Biochemist: How does a binder grip a long helical surface where small alanines and serines alternate with larger hydrophobic and charged side chains? That is the problem posed by our target, a phasin family protein from Hyphomicrobiales.

The target sequence: MTATVPTFEDFQKLSKQQLDAVNAAATTVAKGLQEIATESSEYSKKSFAASSAVVEKLIGAKSVETAIQIQTEYAKSAYEGFVAQANKINEIFAKVATDAFKPVESAFSKTPVAQ

The starting 70-residue minibinder: FAELLREFQEESERLIERVRRRRRDSLSDEEVDFFVDRTASILQPPLAEAAAAAALADSAASFASGLRND

Computed backbone of the complex, before any changes:
């Protein structure tokens, strides 16, 4: 009820809360980076398998015209896979940003207000 | 992650050499270069993806270690 002037103990408590919020955000970011790295690694396995299969088709191609056709179809598939992967990474990034920001916003919005 | 990148690099080199060798016997030098270039272009994106994943994993691990050492 009473508007209180911060004591030294209140300042110490607020500072710890803010530090804890920063550490929580940093932990969230670290976990998010690991999640993105794992997703990217899984995609690279799929991408390499697809690329290897296309190379096997190129090894069997009898003409330059056939090789161009093989490359063109691969390029369309690769573009679609890249877009899908970019969307997945963007979703992870957005979640990490939201999860990291909320505790920081909370802790810093609790600062004592003189107004 | 570094092991995956190394495996991809080794297999990529093997595939490129198979293309070069297969084509050298039947095509002109210019045509062999075309097929080798196409093969490298097809294999480059997943190599870049694996390298980026490995770099990000290393950064994440270093960052996480720093959190515990504060």
């Amino acid at each position: 009820m009473t508007a209180t002037v911060p004591t030294f103990e209140d300042f110490q408590k607020l500072s710890k809360q803010q530090l804890d919020a920063v550490n929580a955000a940093a932990t969230t970011v670290a976990k998010g980076l690991q999640e993105i790295a794992t997703e990217s690694s899984e995609y690279s396995k799929k991408s390499f398998a697809a690329s290897s299969a296309v190379v096997e088709k190129l090894i069997g191609a009898k003409s330059v015209e056939t090789a161009i056709q093989i490359q063109t179809e691969y390029a369309k598939s690769a573009y679609e896979g890249f877009v899908a992967q970019a969307n997945k990474i963007n979703e992870i990034f957005a979640k990490v940003a939201t999860d990291a920001f909320k505790p920081v916003e909370s802790a810093f919005s609790k600062t004592p207000v003189a107004q | 992650f570094a092991e995956l990148l190394r495996e991809f690099q080794e297999e990529s080199e093997r595939l490129i050499e198979r293309v070069r060798r297969r084509r050298r016997d039947s095509l002109s030098d210019e045509e062999v270069d075309f097929f080798v270039d196409r093969t490298a272009s097809i294999l480059q994106p997943p190599l870049a993806e694996a390298a980026a994943a490995a770099a990000l994993a290393d950064s994440a691990a270093s960052f996480a270690s720093g959190l515990r050492n504060d």

Structural biologist: Every structure here, and every verdict on binding, is computed rather than measured. Each mutant is compared with the parent sequence, meaning the best design so far.

Biochemist: Tell me if F35G compromises binding.

Structural biologist: Yes, predicted binding suffers badly. Phe35, on the binder's second helix, rests against target Val64 and Ala67; with glycine, no reliable complex emerges. Losing that hydrophobic cover, and perhaps loosening the helix, may be responsible.

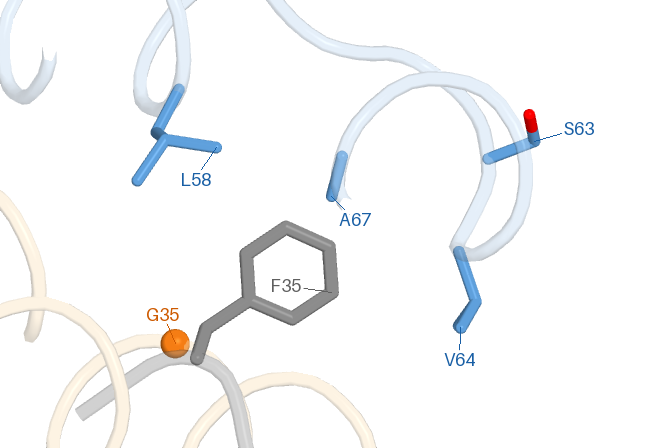
F35G beside target Leu58, Ser63, Val64 and Ala67, with the old side chain gray, the new orange and target residues blue. Only one of the repeated predictions is pictured each time, with dashes for its possible hydrogen bonds; a bond that most other predictions lack is treated as absent in the text.

Biochemist: True or false: with T39A and F63L, the binder falls short of the parent sequence.

Structural biologist: False; it is predicted to bind better, and both changes carry forward. Binder Ala39 still meets target Val55, while Leu63 keeps target Val29 and Ala30 but loses Ala26. Binder Phe35 and Ile42 gain contacts, though Arg23 loses a hydrogen bond. The second helix may settle more snugly, but neither change can take sole credit.

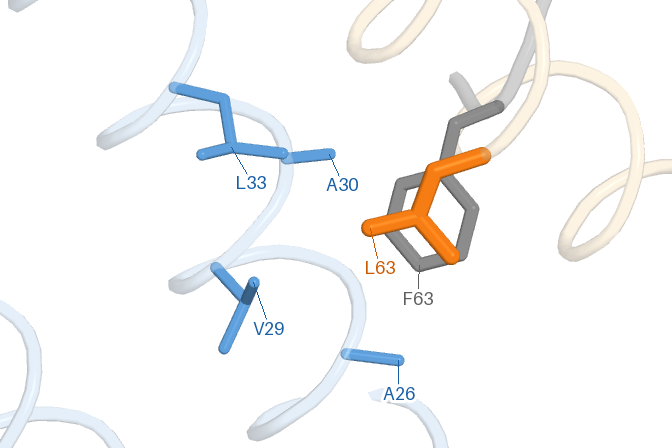
F63L near target Ala26, Val29, Ala30 and Leu33.

Biochemist: Does binding survive V19Q, P46L and A60F intact?

Structural biologist: No, modelled binding weakens sharply, leaving no trustworthy placement. In the parent sequence, Val19 touches target Ile59, Pro46 meets target Ser47 and Phe48, and Ala60 faces target Leu33 and Gln34. Added polarity at the first site or bulk at the others could be responsible.

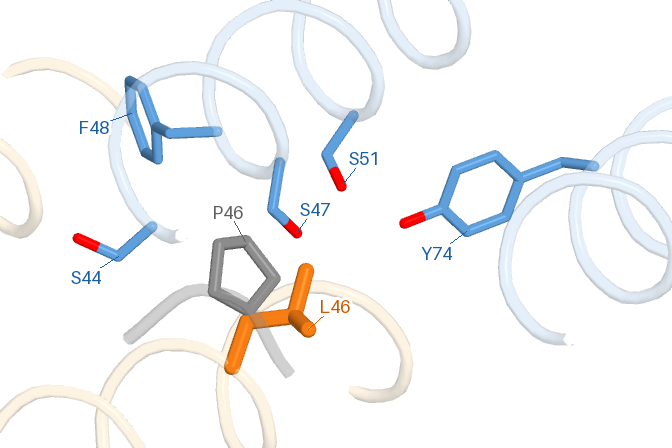
P46L, overlaid on the parent's pose, near target Ser47, Phe48 and Ser51.

Biochemist: Would I42K, A60M and L67T give a firmer hold?

Structural biologist: No, a far weaker one is predicted, with no dependable structure. Binder Ile42 normally nestles among target Val54, Val55 and Tyr74, where burying lysine's charge is probably costly. The other changes could also disturb contacts around target Leu33 and Ala26.

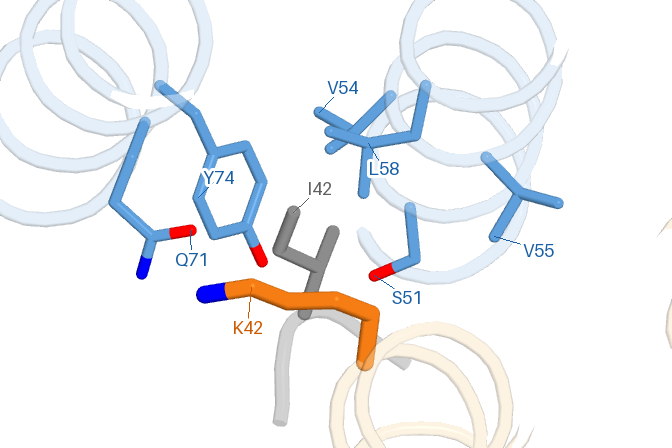
I42K among target Ser51, Val54, Val55 and Tyr74.

Biochemist: What happens to affinity with I42W and A57F?

Structural biologist: Predicted affinity falls. Binder Trp42 keeps the backbone hydrogen bond to target Ser51, but its packing shifts from Ser51 and Val55 toward Leu58 and Ile70. Binder Phe57 presses on target Gln34 and Ala37, which alanine only grazes. The larger rings may distort the fit.

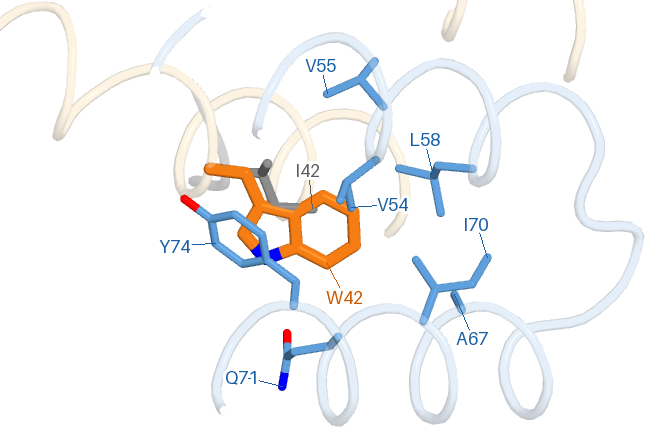
I42W among target Val54, Val55, Leu58, Ile70 and Tyr74.

Biochemist: Tell me if R22F, E49V and L63F compromise binding.

Structural biologist: No, predicted binding is about level, and the parent sequence stays. Binder Phe22 still meets target Ile59, and Phe63 regains target Ala26. Binder Val49 gives up glutamate's hydrogen bond to target Ser47 but adds packing against Ser40, perhaps an even trade.

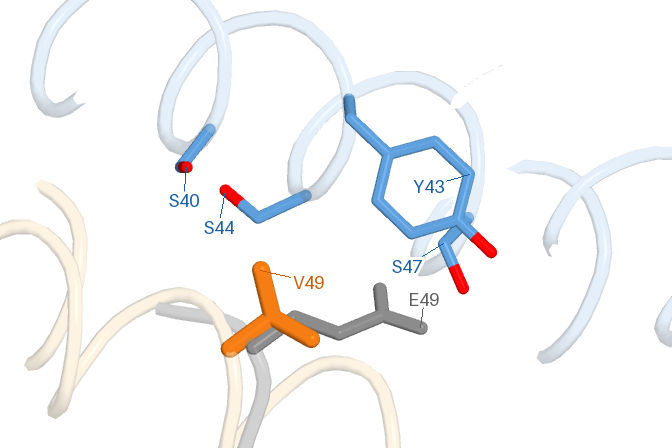
E49V near target Ser40, Tyr43, Ser44 and Ser47.

Biochemist: True or false: E49I with L56H binds less well.

Structural biologist: True, by prediction. Binder Ile49 makes the same contacts as the valine just discussed, whereas His56 loses leucine's contact with target Leu33. That casts suspicion on polar histidine in a hydrophobic patch, without isolating it.

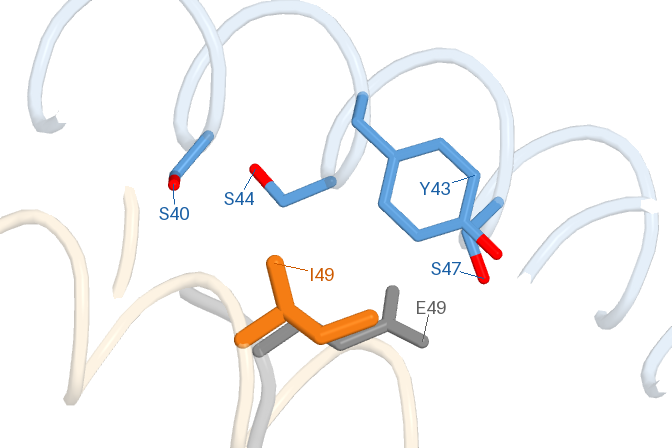
E49I near target Ser40, Tyr43, Ser44 and Ser47.

Biochemist: Does binding withstand F8Y and A53G?

Structural biologist: No, computed binding drops steeply, and no convincing complex forms. Phe8, on the binder's first helix, lies against target Ser44, Lys45 and Phe48; binder Ala53 meets target Ser40 and Ser41. Tyrosine's hydroxyl may fit poorly, or glycine may destabilize the second helix.

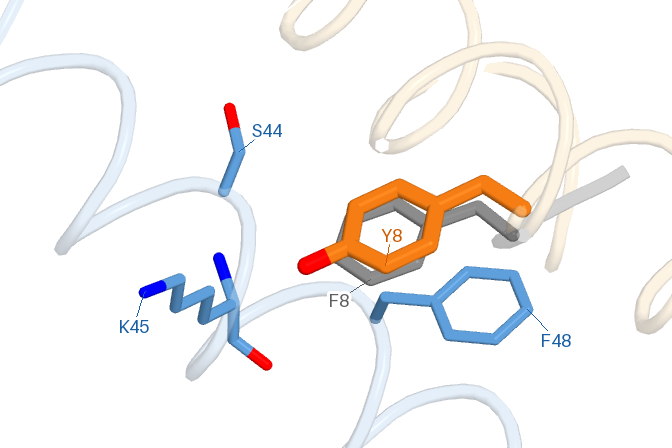
F8Y beside target Ser44, Lys45 and Phe48.

Biochemist: Would the binder hold more firmly with F8M, P46I and A53I?

Structural biologist: No, less firmly in the prediction. Binder Met8 loses target Lys45, Ile46 keeps proline's partners, and Ile53 exchanges target Ser41 for Ala37. Binder Ile42 also loses its bond to target Ser51 and its contacts with Val54 and Val55, suggesting that added bulk displaces the helix.

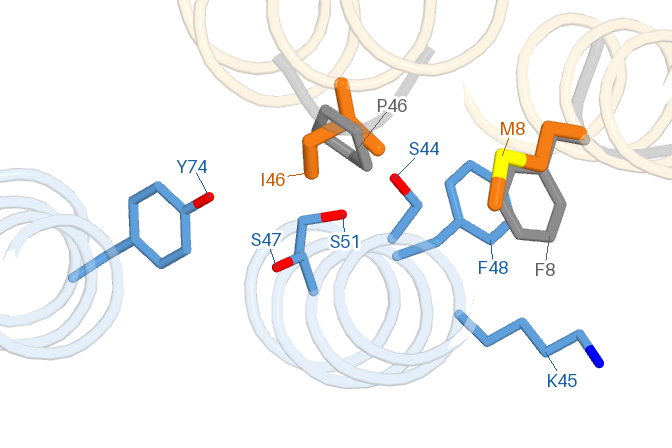
P46I and F8M near target Ser44, Lys45, Ser47 and Phe48.

Biochemist: How does affinity respond to E31Y and E49G?

Structural biologist: It is predicted to fall. Binder Tyr31 makes fuller contact with target Val64, but Gly49 loses target Tyr43 and the Ser47 hydrogen bond, and only skims Ser44. Since the Val49 mutant manages without that bond, lost packing or helix stability seems the likelier cost there.

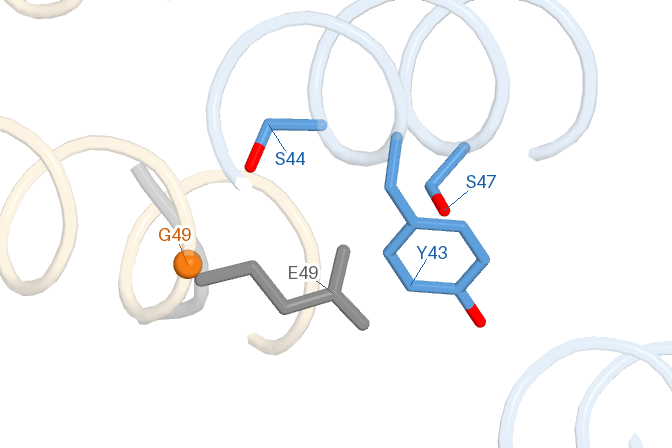
E49G beside target Tyr43, Ser44 and Ser47.

Biochemist: Tell me if A50Q compromises binding.

Structural biologist: It doesn't; predicted binding strengthens, and this becomes the parent sequence. Binder Ala50 hardly reaches target Ser44, whereas glutamine hydrogen-bonds to both Ser41 and Ser44. Its amide apparently suits these hydroxyls. Neighbouring binder Glu49 switches its hydrogen bond from target Ser47 to Ser40.

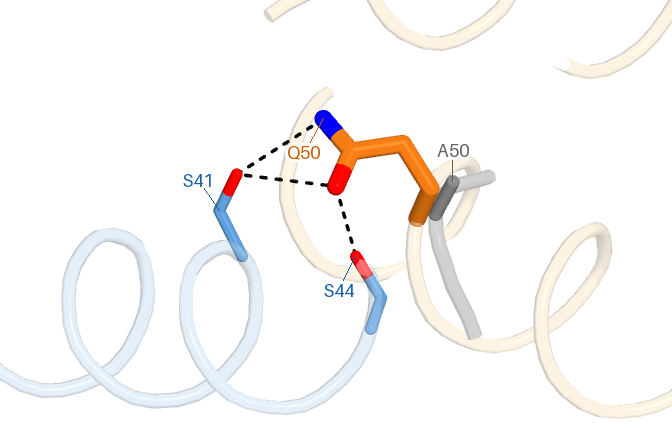
A50Q beside target Ser41 and Ser44.

Biochemist: True or false: F35Q, P46G and L67F loosen the hold.

Structural biologist: True, and the predicted loss is large. Binder Gln35 abandons phenylalanine's patch around target Val64, Gly46 loses target Phe48, and Phe67 retains only target Ala26. This fits the need for hydrophobic bulk suggested by F35G, though all three may contribute.

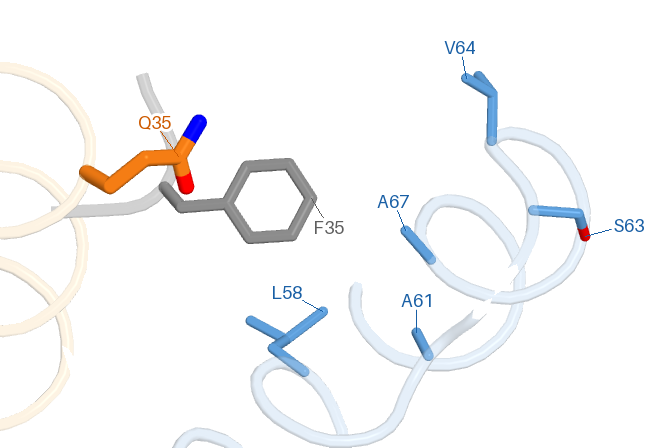
F35Q near target Leu58, Ala61, Ser63, Val64 and Ala67.

Biochemist: Does binding come through F8M, R24S and L67E intact?

Structural biologist: No, it is expected to weaken. Binder Met8 keeps only target Phe48, and Glu67 loses target Asn23 and Thr27, perhaps because a carboxylate packs there less well than leucine. Binder position 24 makes no lasting contact either way.

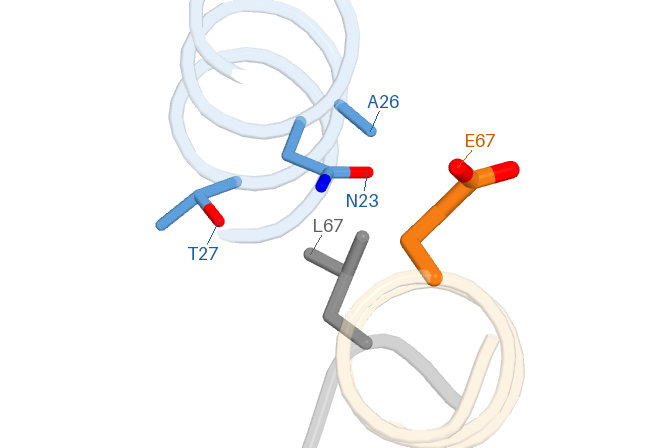
L67E beside target Asn23, Ala26 and Thr27.

Biochemist: Would F1M, F8M and R22V tighten the grip?

Structural biologist: Yes, the predicted grip is firmer, and all three join the parent sequence. Met1, in the binder's opening loop, keeps target Ala37, Thr38 and Ser41. Binder Met8 retains only target Phe48, which binder Ser12 now also touches. Binder Val22 loses arginine's hydrogen bonds to the target backbone. These contacts don't explain the gain, and F8M also appears in weaker mutants.

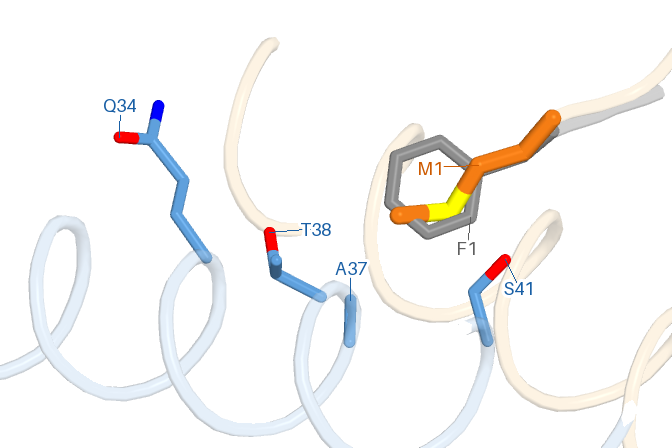
F1M near target Gln34, Ala37, Thr38 and Ser41.

Biochemist: What happens to affinity with R38T, A64E and R68P?

Structural biologist: Computed affinity holds steady, so none is kept. Binder Thr38 loses arginine's hydrogen bond to target Gln71 but still touches it and adds Leu58. Binder position 64 only brushes the target, and 68 has no stable contact, before or after.

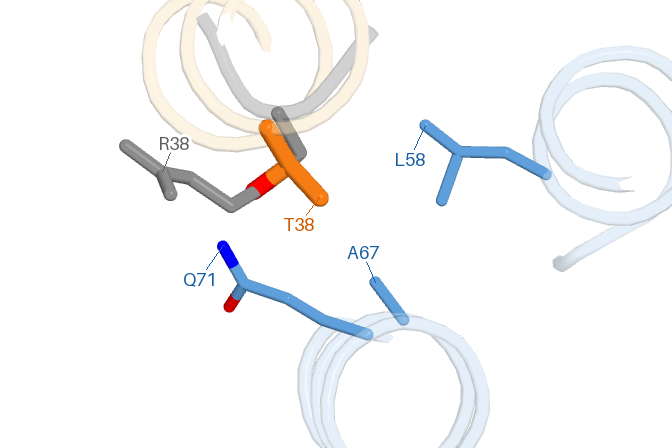
R38T near target Leu58, Ala67 and Gln71.

Biochemist: Tell me if R23K harms binding.

Structural biologist: No, predicted binding is about the same. Binder Arg23 merely grazes target Lys62, while lysine hydrogen-bonds to the target backbone at Leu58, Ile59 and Ala61. Competition from water may cancel the benefit, and the change is not retained.

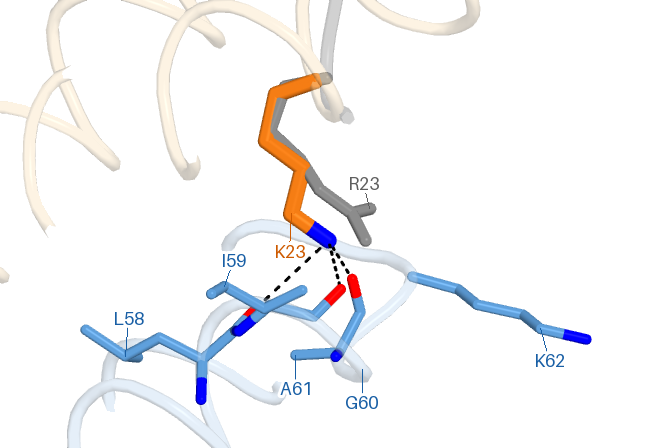
R23K near target Leu58, Ile59, Ala61 and Lys62.

Biochemist: True or false: S59L binds less well than the parent sequence.

Structural biologist: False; it is predicted to bind about as well. Binder Leu59 reaches target Leu33, where serine has no regular partner, but that extra hydrophobic contact seems to add little. Serine stays.

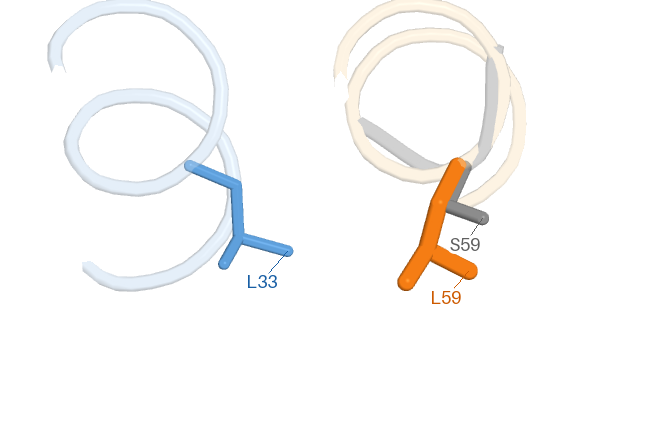
S59L beside target Leu33.

Biochemist: Does binding survive L56I intact?

Structural biologist: Yes, modelled binding is essentially unchanged, and leucine stays. Binder Ile56 loses target Ile36 but keeps Leu33 and Ala37. Unlike histidine, it preserves hydrophobic cover on target Leu33, which may be what counts.

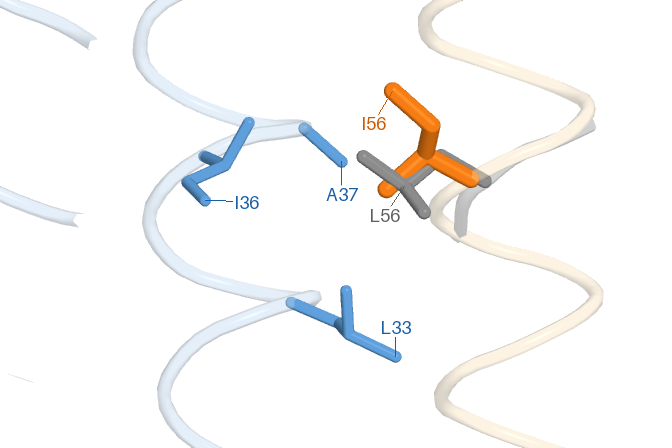
L56I near target Leu33, Ile36 and Ala37.

Biochemist: Which design is best overall?

Structural biologist: The one carrying F1M, F8M, R22V, T39A, A50Q and F63L, predicted to bind far better than the start.

Its sequence: MAELLREMQEESERLIERVRRVRRDSLSDEEVDFFVDRAASILQPPLAEQAAAAALADSAASLASGLRND

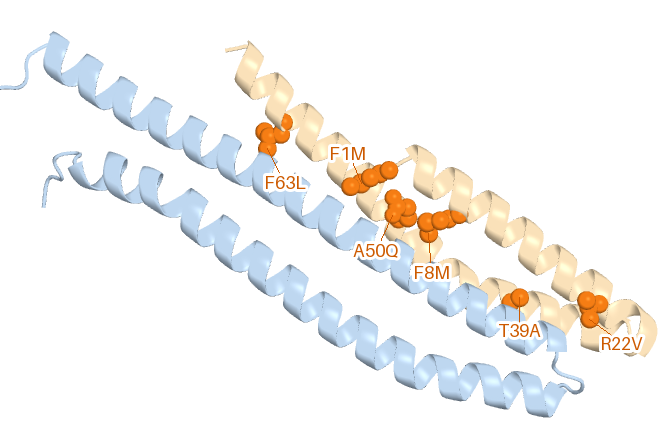
The final complex, with the target pale blue, the binder pale orange and side chains that differ from the start as orange spheres.

Biochemist: So what does this target want from a binder?

Structural biologist: The predictions favor a long, closely fitted hydrophobic face, with binder Phe35 covering the patch around target Val64 and binder Ile42 beside target Val54, Val55 and Tyr74. They also favor a polar partner, Gln50, for target Ser41 and Ser44. Evidence is cleanest at binder positions 35 and 50, each changed alone.

More tentatively, they favor compact binder residues at 39, 46, 53 and 60, aliphatic ones at 56, 63 and 67, and Met1, Met8 and Val22 as a set. They argue against glycine along the second helix's binding face, charged or polar replacements at its hydrophobic contacts, and extra bulk where the fit is already close. An added contact alone does not guarantee stronger predicted binding.